Side-chain swaps in an antibody against an IraD/Gp25-like domain-containing protein

The target sequence, from an IraD/Gp25-like domain-containing protein: MAGLNKHSGHAIDDLAHIQQSVADVLTTPLGSRLMRRDYGSEIPALIDQPLNGATRLRVMAATATALKKWEPRIRAQRVTLEQSQQHGALSVTVEAERIDGPRGQQPVALSIPLRA

The starting antibody Fv: VH: QVQLVESGGGVVRPGRSLRLSCAASGFTFSSYNMNWVRQAPGKGLEWVAYIKYDGSSTYYRDSVKGRFTISRDDSKNTLYLQMNSLRTEDTAVYYCARDPQSSGGYGLSSGALDVWGLGTTVTVSS VL: DIVMTQSPLSLSVTPGEPASISCRSSQSLAPNVVNLNYDWYLQKPGHSPQLLIYLISRRASGVPDRFSGSGSGTEYTLKISRVEAEDVGVYYCMQSLDEPATFGQGTKLEIK

This is the structural model for those sequences.
């Protein structure tokens, strides 16, 4: 079944909305939405401190968990965390399949800045 | 070996119908999306229609929508294109082509037409 | 519809020399969306098309490594590092991200 917004009509616009939704989910602290306290992810709390091997794995798992719950248009397959040594910038790349596309399962890679 | 073989082309008058078939072998047909692509004489490639691997959705270029119907029969490993109300501008070589379901990894991409048939010729003339 | 515009439309190359074909899409995706469905196909004279490159830069099975693809945004390029006689034919780029899937006009490659 097509998505609820029939006025979009373009897969390019749909992918932009998916990327925005993924970014919003991953960067929203759990409990910060009064009408939806379980919305968001653990990622904001996890990245407040320097990342180590265990914490990096937790960020990757938190990404998969949050997207499975809140972004059903994609199925995450691989999460890669990228960190700039010079500036401390942090981003995650989500390699996923778009499920609701016109051809069904379509591979995409979304880059989500977590911390500039 | 992975193979797609089209049949059912011919010469017909405008307004008539043809049914193309594409026989698949050497792979798990039900795991692949299927496409029809055509090429008018001396022209480039033109996508025509698409059917999802599970048959749940179909898509058509605007110029054939309402006239053409794509279908698949997974028990026969066969893709079909029912072409009604044929017009002279439908004259082309018609190829079937598969695109992989991407759930198997990043080495595969839905929409990438990795195996093509030999083509079957449809001529629509008065 | 996304229009795919190829340049050049015809190319004549001395064997052993490199060749480059550009494809421009009429639309770009939002920032931070990558690994899009942009492909390259070769149709040799008298044959069906064959997939060369998918997902911008990945070579299809059996395609020699002298073929490479690259690009981002609206600009995509197919490069052949050393053209051989069997490379003659018409090259097409294609996008299958946005309905309908669309091909470029084709680039005919010939040997001088």
């Amino acid at each position: 079944m097509a998505g609820l917004n029939k006025h979009s009509g373009h897969a390019i616009d749909d992918l932009a909305h998916i990327q925005q939704s993924v970014a919003d989910v991953l960067t929203t602290p759990l409990g910060s939405r009064l009408m939806r306290r379980d919305y968001g992810s653990e990622i904001p709390a996890l990245i407040d401190q320097p990342l180590n091997g265990a914490t990096r794995l937790r960020v990757m798992a938190a990404t998969a968990t949050a997207l499975k719950k809140w972004e059903p248009r994609i199925r995450a397959q691989r999460v890669t965390l990228e960190q700039s040594q010079q500036h401390g910038a942090l981003s995650v790349t989500v390699e996923a399949e778009r499920i609701d596309g016109p051809r069904g399962q379509q591979p995409v890679a979304l880059s989500i800045p977590l911390r500039a | 070996q992975v193979q797609l073989v089209e049949s059912g082309g011919g010469v017909v008058r405008p307004g008539r119908s043809l049914r193309l078939s594409c026989a698949a072998s050497g792979f798990t047909f039900s795991s692949y999306n299927m496409n029809w692509v055509r090429q008018a004489p001396g022209k480039g490639l033109e996508w025509v229609a698409y059917i999802k691997y599970d048959g749940s959705s179909t898509y058509y270029r605007d110029s054939v929508k309402g006239r053409f119907t794509i279908s698949r029969d997974d028990s026969k490993n066969t893709l079909y294109l029912q072409m009604n109300s044929l017009r002279t501008e439908d004259t082309a070589v018609y190829y079937c082509a598969r695109d992989p379901q991407s759930s198997g990894g990043y080495g595969l991409s839905s929409g990438a037409l990795d195996v093509w048939g030999l083509g079957t010729t449809v001529t629509v003339s008065s | 519809d996304i229009v795919m515009t190829q340049s050049p439309l015809s190319l004549s190359v001395t064997p052993g020399e490199p060749a480059s074909i550009s494809c421009r899409s009429s639309q770009s995706l939002a920032p931070n969306v990558v690994n899009l469905n942009y492909d390259w196909y070769l149709q040799k004279p008298g044959h069906s098309p064959q997939l060369l490159i998918y997902l911008i830069s990945r070579r299809a099975s059996g395609v020699p490594d002298r073929f490479s693809g690259s690009g981002s945004g609206t600009e995509y390029t197919l490069k052949i590092s050393r053209v051989e006689a069997e490379d003659v034919g018409v090259y097409y780029c294609m996008q299958s991200l946005d309905e309908p899937a669309t091909f470029g006009q084709g680039t005919k490659l010939e040997i001088k």

The site spans a helical patch around target I12, L15 and A16, strands carrying E97 and P107 to S111, and a loop containing P102 and R103. The light chain initially covers the helical patch and pairs with the strand at A109 and S111, while the heavy chain mostly holds the loop. Numbering is sequential along each chain. Every structure and effect described here is predicted, and none rests on a binding measurement. Each round builds on the best design so far, called the reference.

The first round pairs heavy-chain Y106->L with light-chain N32->G. The result is expected to be a stronger binder and becomes the reference. The leucine gives up the tyrosine's contact with target E95. The glycine loses the asparagine's packing against target Q19 and S111 but keeps the backbone hydrogen bond to S111, and light-chain L36 now meets target A109. Glycine may ease the pairing with the strand, though neither swap can be credited alone.

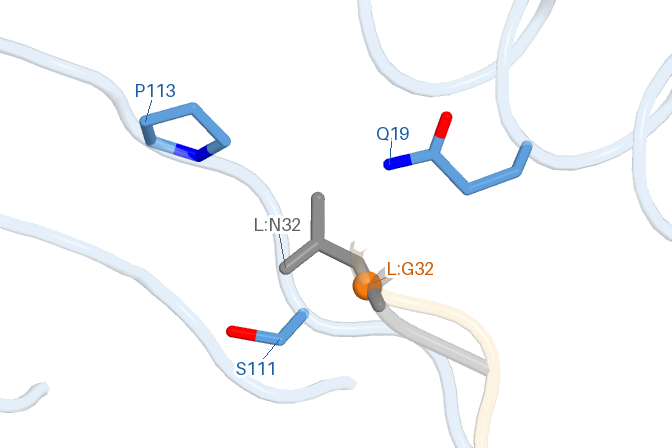
Light-chain N32->G beside target Q19, S111 and P113, with the old side chain gray, the new one orange and target residues blue. Each close-up shows one of several predicted models, with close polar atoms joined by dashes; only those that persist from model to model count as bonds in the text.

Light-chain D98->G gives a poorer predicted binder and is dropped. The aspartate hydrogen-bonds to the backbone of target A11 and rests against I12, whereas glycine only grazes I12. Heavy-chain Q101 and S102 also lose hydrogen bonds to target Q105. The aspartate probably anchors its loop to the helical patch.

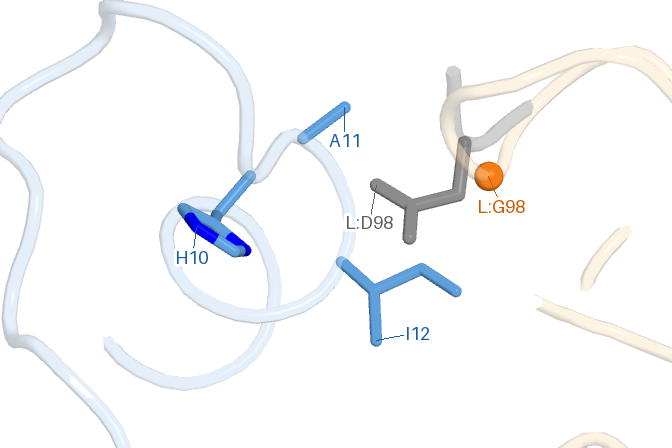
Light-chain D98->G with target H10, A11 and I12.

With heavy-chain G104->S, predicted binding is about the same, so the reference stays. Serine keeps the backbone hydrogen bond to target E97 and adds a bond to Q77. A new polar contact may do little more than replace bonds to water.

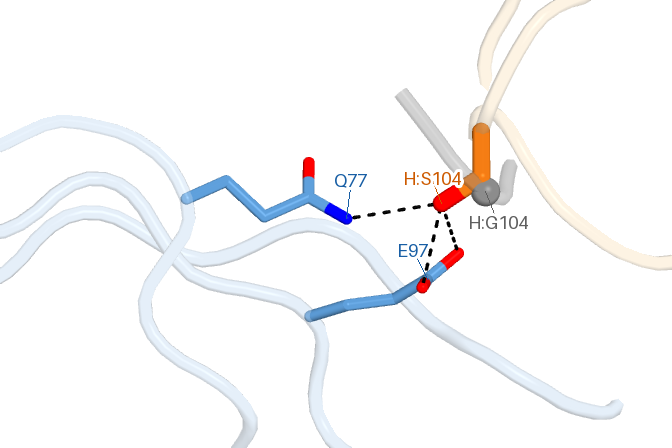
Heavy-chain G104->S with target Q77 and E97.

Next, light-chain N35->P yields a better predicted binder and is carried forward. Neither residue touches the target consistently at this stage, and light-chain V33 loses its contact with target L110, so contacts do not explain the gain. Proline restricts the backbone and may hold CDR-L1 in a suitable shape.

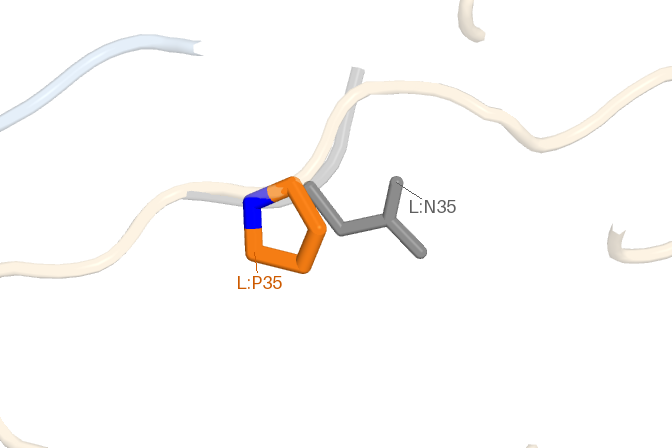
Light-chain N35->P, with no target residue near enough to draw.

Heavy-chain L108->W leaves expected binding essentially unchanged and is not kept. Neither side chain has a lasting target contact. Elsewhere, heavy-chain S110 gains contact with target R103, while light-chain D98 stops leaning on target I12. The larger ring apparently finds nothing useful to cover.

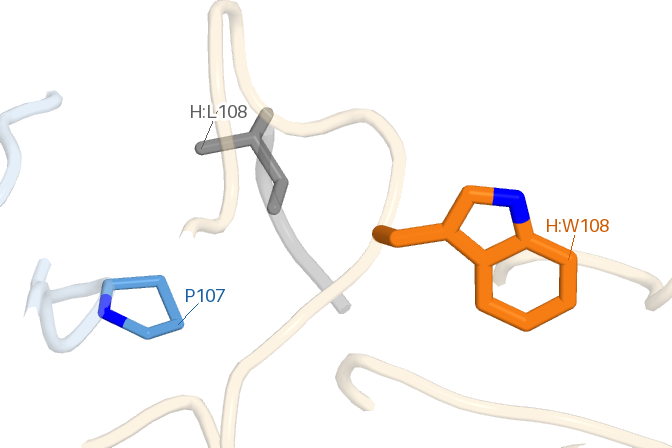
Heavy-chain L108->W with target P107.

At the same position, heavy-chain L108->N is neither a better nor a poorer predicted binder, and leucine stays. Asparagine also fails to engage the target, which suggests that size and polarity matter little here in this reference.

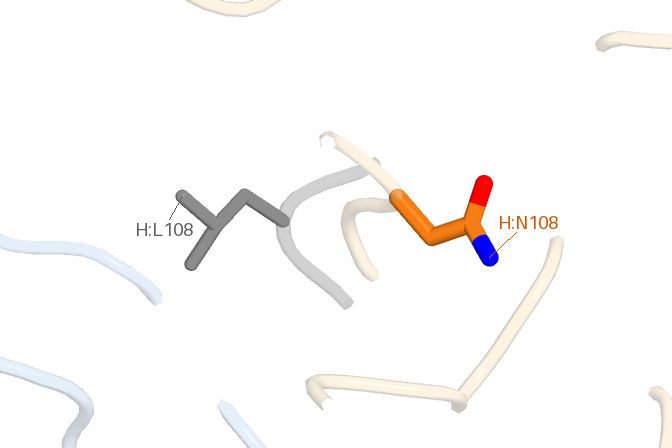
Heavy-chain L108->N, with the old binder overlaid on the new pose and no target residue near enough to draw.

The design with heavy-chain Y50->P is expected to be a much weaker binder and is set aside. Tyrosine hydrogen-bonds to the backbone of target P102 and lies against R103. Proline does neither, and the antibody adopts a different pose. Losing the ring and hydroxyl probably loosens the hold on the target loop, and proline may also distort CDR-H2.

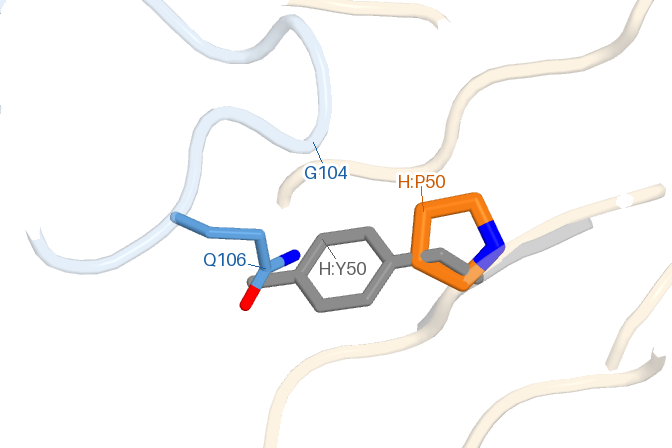
Heavy-chain Y50->P with target G104 and Q106, the old binder overlaid on the new pose.

Heavy-chain G107->H and light-chain G32->Q together make a far poorer predicted binder, so both glycines remain. Heavy-chain position 107 has no steady partner before or after. The glutamine loses the backbone hydrogen bond to target S111 and only brushes A23, S111, I112 and P113. The pose shifts, and light-chain A30 and V34 lose their packing against target A16 and A109, respectively. Disturbed strand pairing is a plausible cause, but this round cannot separate the two swaps.

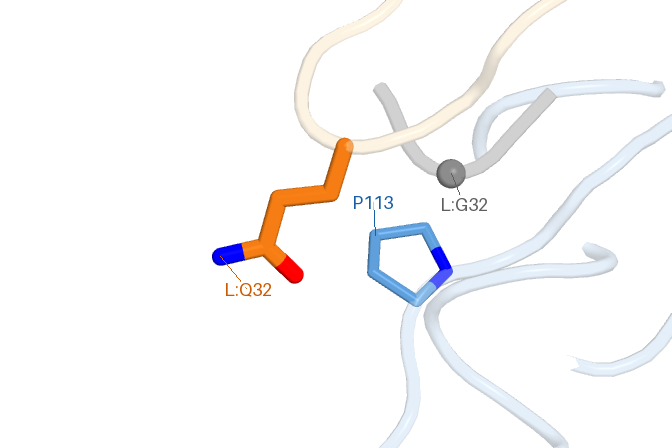
Light-chain G32->Q with target P113, the old binder overlaid on the new pose.

Heavy-chain S103->Q makes no clear difference to predicted binding, and the reference holds. The serine has no stable contact by now, and glutamine just reaches target E97. Neighbouring heavy-chain S102 gains a hydrogen bond to E97, another added polar contact without evident benefit.

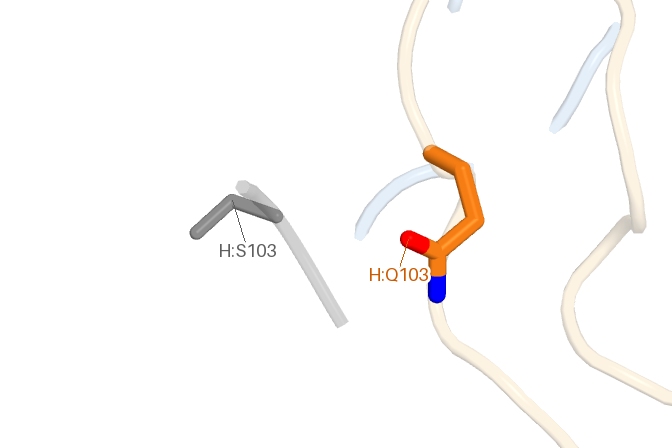
Heavy-chain S103->Q, with the old binder overlaid on the new pose and no target residue near enough to draw.

After light-chain A30->V, the antibody is expected to be a stronger binder and becomes the reference. Alanine contacts target A16, while valine reaches both A16 and I12. The neighbours rearrange: light-chain V33, P35 and L97 gain contacts with target L110, I12 and A11, respectively, as light-chain L97 and D98 let go of I12. A slightly larger nonpolar side chain seems to fit this hydrophobic surface more fully.

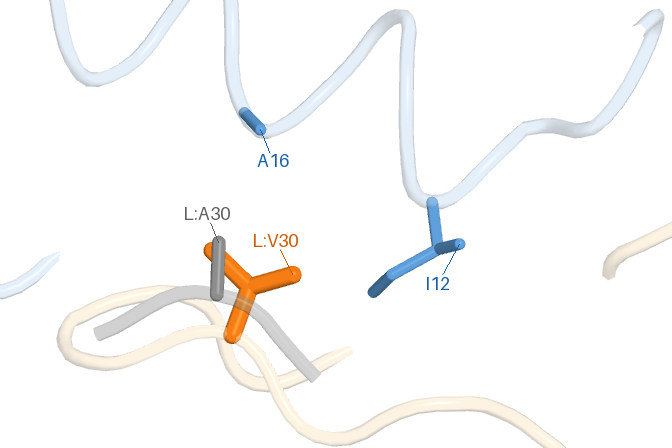
Light-chain A30->V with target I12 and A16.

Heavy-chain N33->S produces a better predicted binder and is kept. The asparagine's hydrogen bond to the backbone of target R103 disappears, and serine makes no regular contact. Also lost are the heavy-chain N35 hydrogen bond and D99 salt bridge to R103, and the heavy-chain S110 bond to target Q105. In exchange, light-chain E99 settles against R103, and heavy-chain S109 engages target E97 and Q105. The shorter side chain may let the target loop sit more comfortably, although the contacts alone do not show why this trade pays.

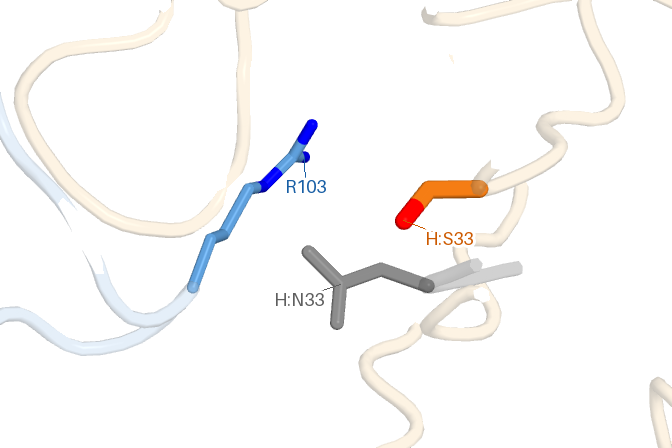
Heavy-chain N33->S with target R103.

For light-chain S28->T, predicted binding is level with the reference, which keeps its serine. Both residues merely skim target I12, so the extra methyl group probably buries little surface.

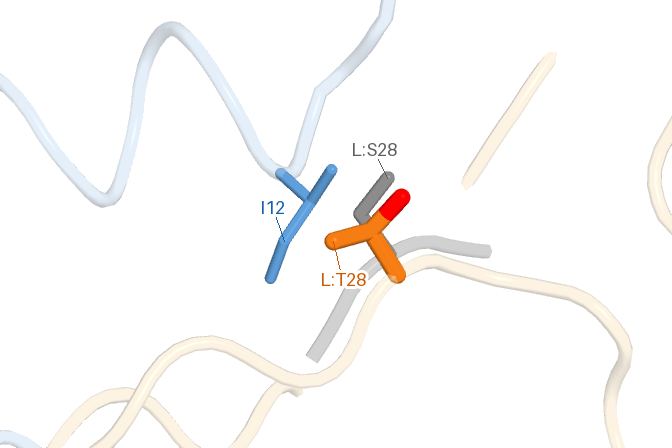
Light-chain S28->T with target I12.

The light-chain P35->L variant is expected to be a weaker binder, so proline stays. By now the proline sits against target I12 and L15, whereas leucine contacts L15, Q19 and L110 in a shifted pose. Heavy-chain K52 gains target Q105 and light-chain V30 gains Q19, but heavy-chain Y59 loses its hydrogen bond to target P102, and heavy-chain L108 leaves target Q77 and E97. Since proline outperforms both asparagine and leucine, its backbone constraint may matter more than hydrophobicity.

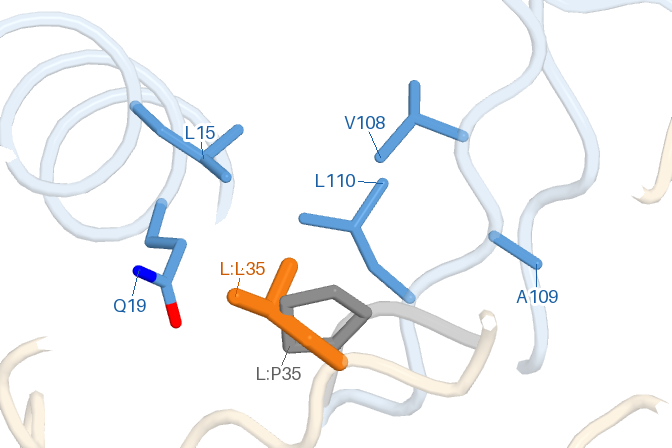
Light-chain P35->L with target L15, Q19 and V108 to L110, the old binder overlaid on the new pose.

Combining light-chain L55->P and A101->P gives a far poorer predicted binder, and neither is kept. In the reference, the leucine rests on target P107 and the alanine lightly touches R103. The variant cannot be placed reliably on the target, so its contacts are unknown. Either proline, or both, may distort the antibody's loops.

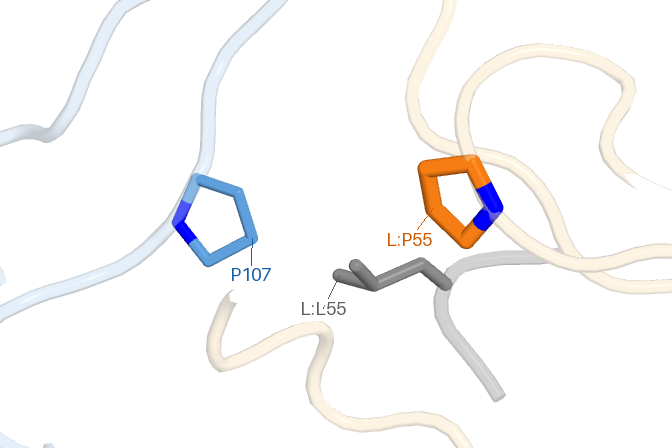
Light-chain L55->P with target P107.

With light-chain G32->K, the design is expected to be a much weaker binder, and the reference stands. Lysine keeps the backbone hydrogen bond to target S111 and adds contact with Q19, but light-chain V33 loses target I12, and light-chain P35 loses both I12 and L15. This single swap suggests that bulk here pries the loop off the helical patch, consistent with the paired rounds involving asparagine and glutamine.

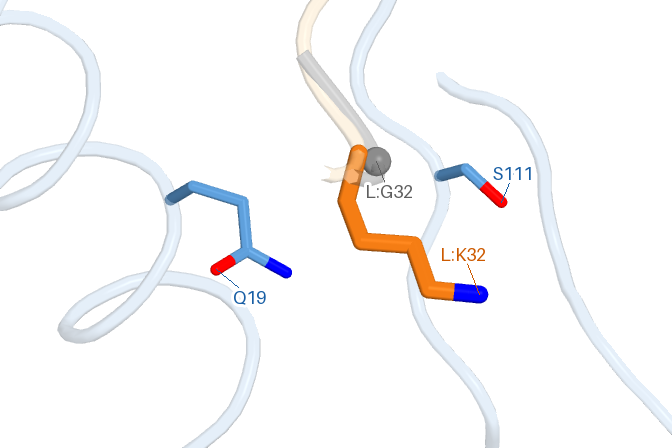
Light-chain G32->K with target Q19 and S111.

The best design overall carries heavy-chain N33->S and Y106->L with light-chain A30->V, N32->G and N35->P. It is a far better predicted binder than the start, with a confidently modelled interface.

Its sequence: VH: QVQLVESGGGVVRPGRSLRLSCAASGFTFSSYSMNWVRQAPGKGLEWVAYIKYDGSSTYYRDSVKGRFTISRDDSKNTLYLQMNSLRTEDTAVYYCARDPQSSGGLGLSSGALDVWGLGTTVTVSS VL: DIVMTQSPLSLSVTPGEPASISCRSSQSLVPGVVPLNYDWYLQKPGHSPQLLIYLISRRASGVPDRFSGSGSGTEYTLKISRVEAEDVGVYYCMQSLDEPATFGQGTKLEIK

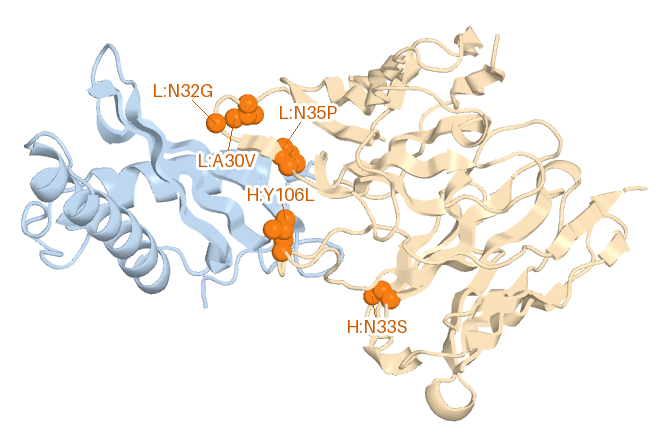
The whole final complex, with the target pale blue, the antibody pale orange and side chains that differ from the start as orange spheres.

Against this target, the predictions favor a light-chain loop that pairs with the strand while covering the hydrophobic helical patch. Light-chain G32, V34 and L36 bond through their backbones to target S111, A109 and P107, and the compact nonpolar light-chain V30, V33 and P35 cover target I12, L15 and A16. Light-chain D98 supplies a hydrogen-bond acceptor for the backbone of target A11. Around target P102 and R103, the favored design uses aromatic heavy-chain Y50 and Y59, a small serine at heavy-chain position 33, and a salt bridge from light-chain E99.

The predictions argue against long side chains at light-chain position 32, leucine in place of light-chain P35, glycine in place of light-chain D98, and proline at heavy-chain position 50 or at light-chain positions 55 and 101 together. Extra hydrogen bonds from swaps at heavy-chain positions 103 and 104 bring no clear predicted gain, so a close fit to the helical patch and strand looks more valuable than simply adding contacts.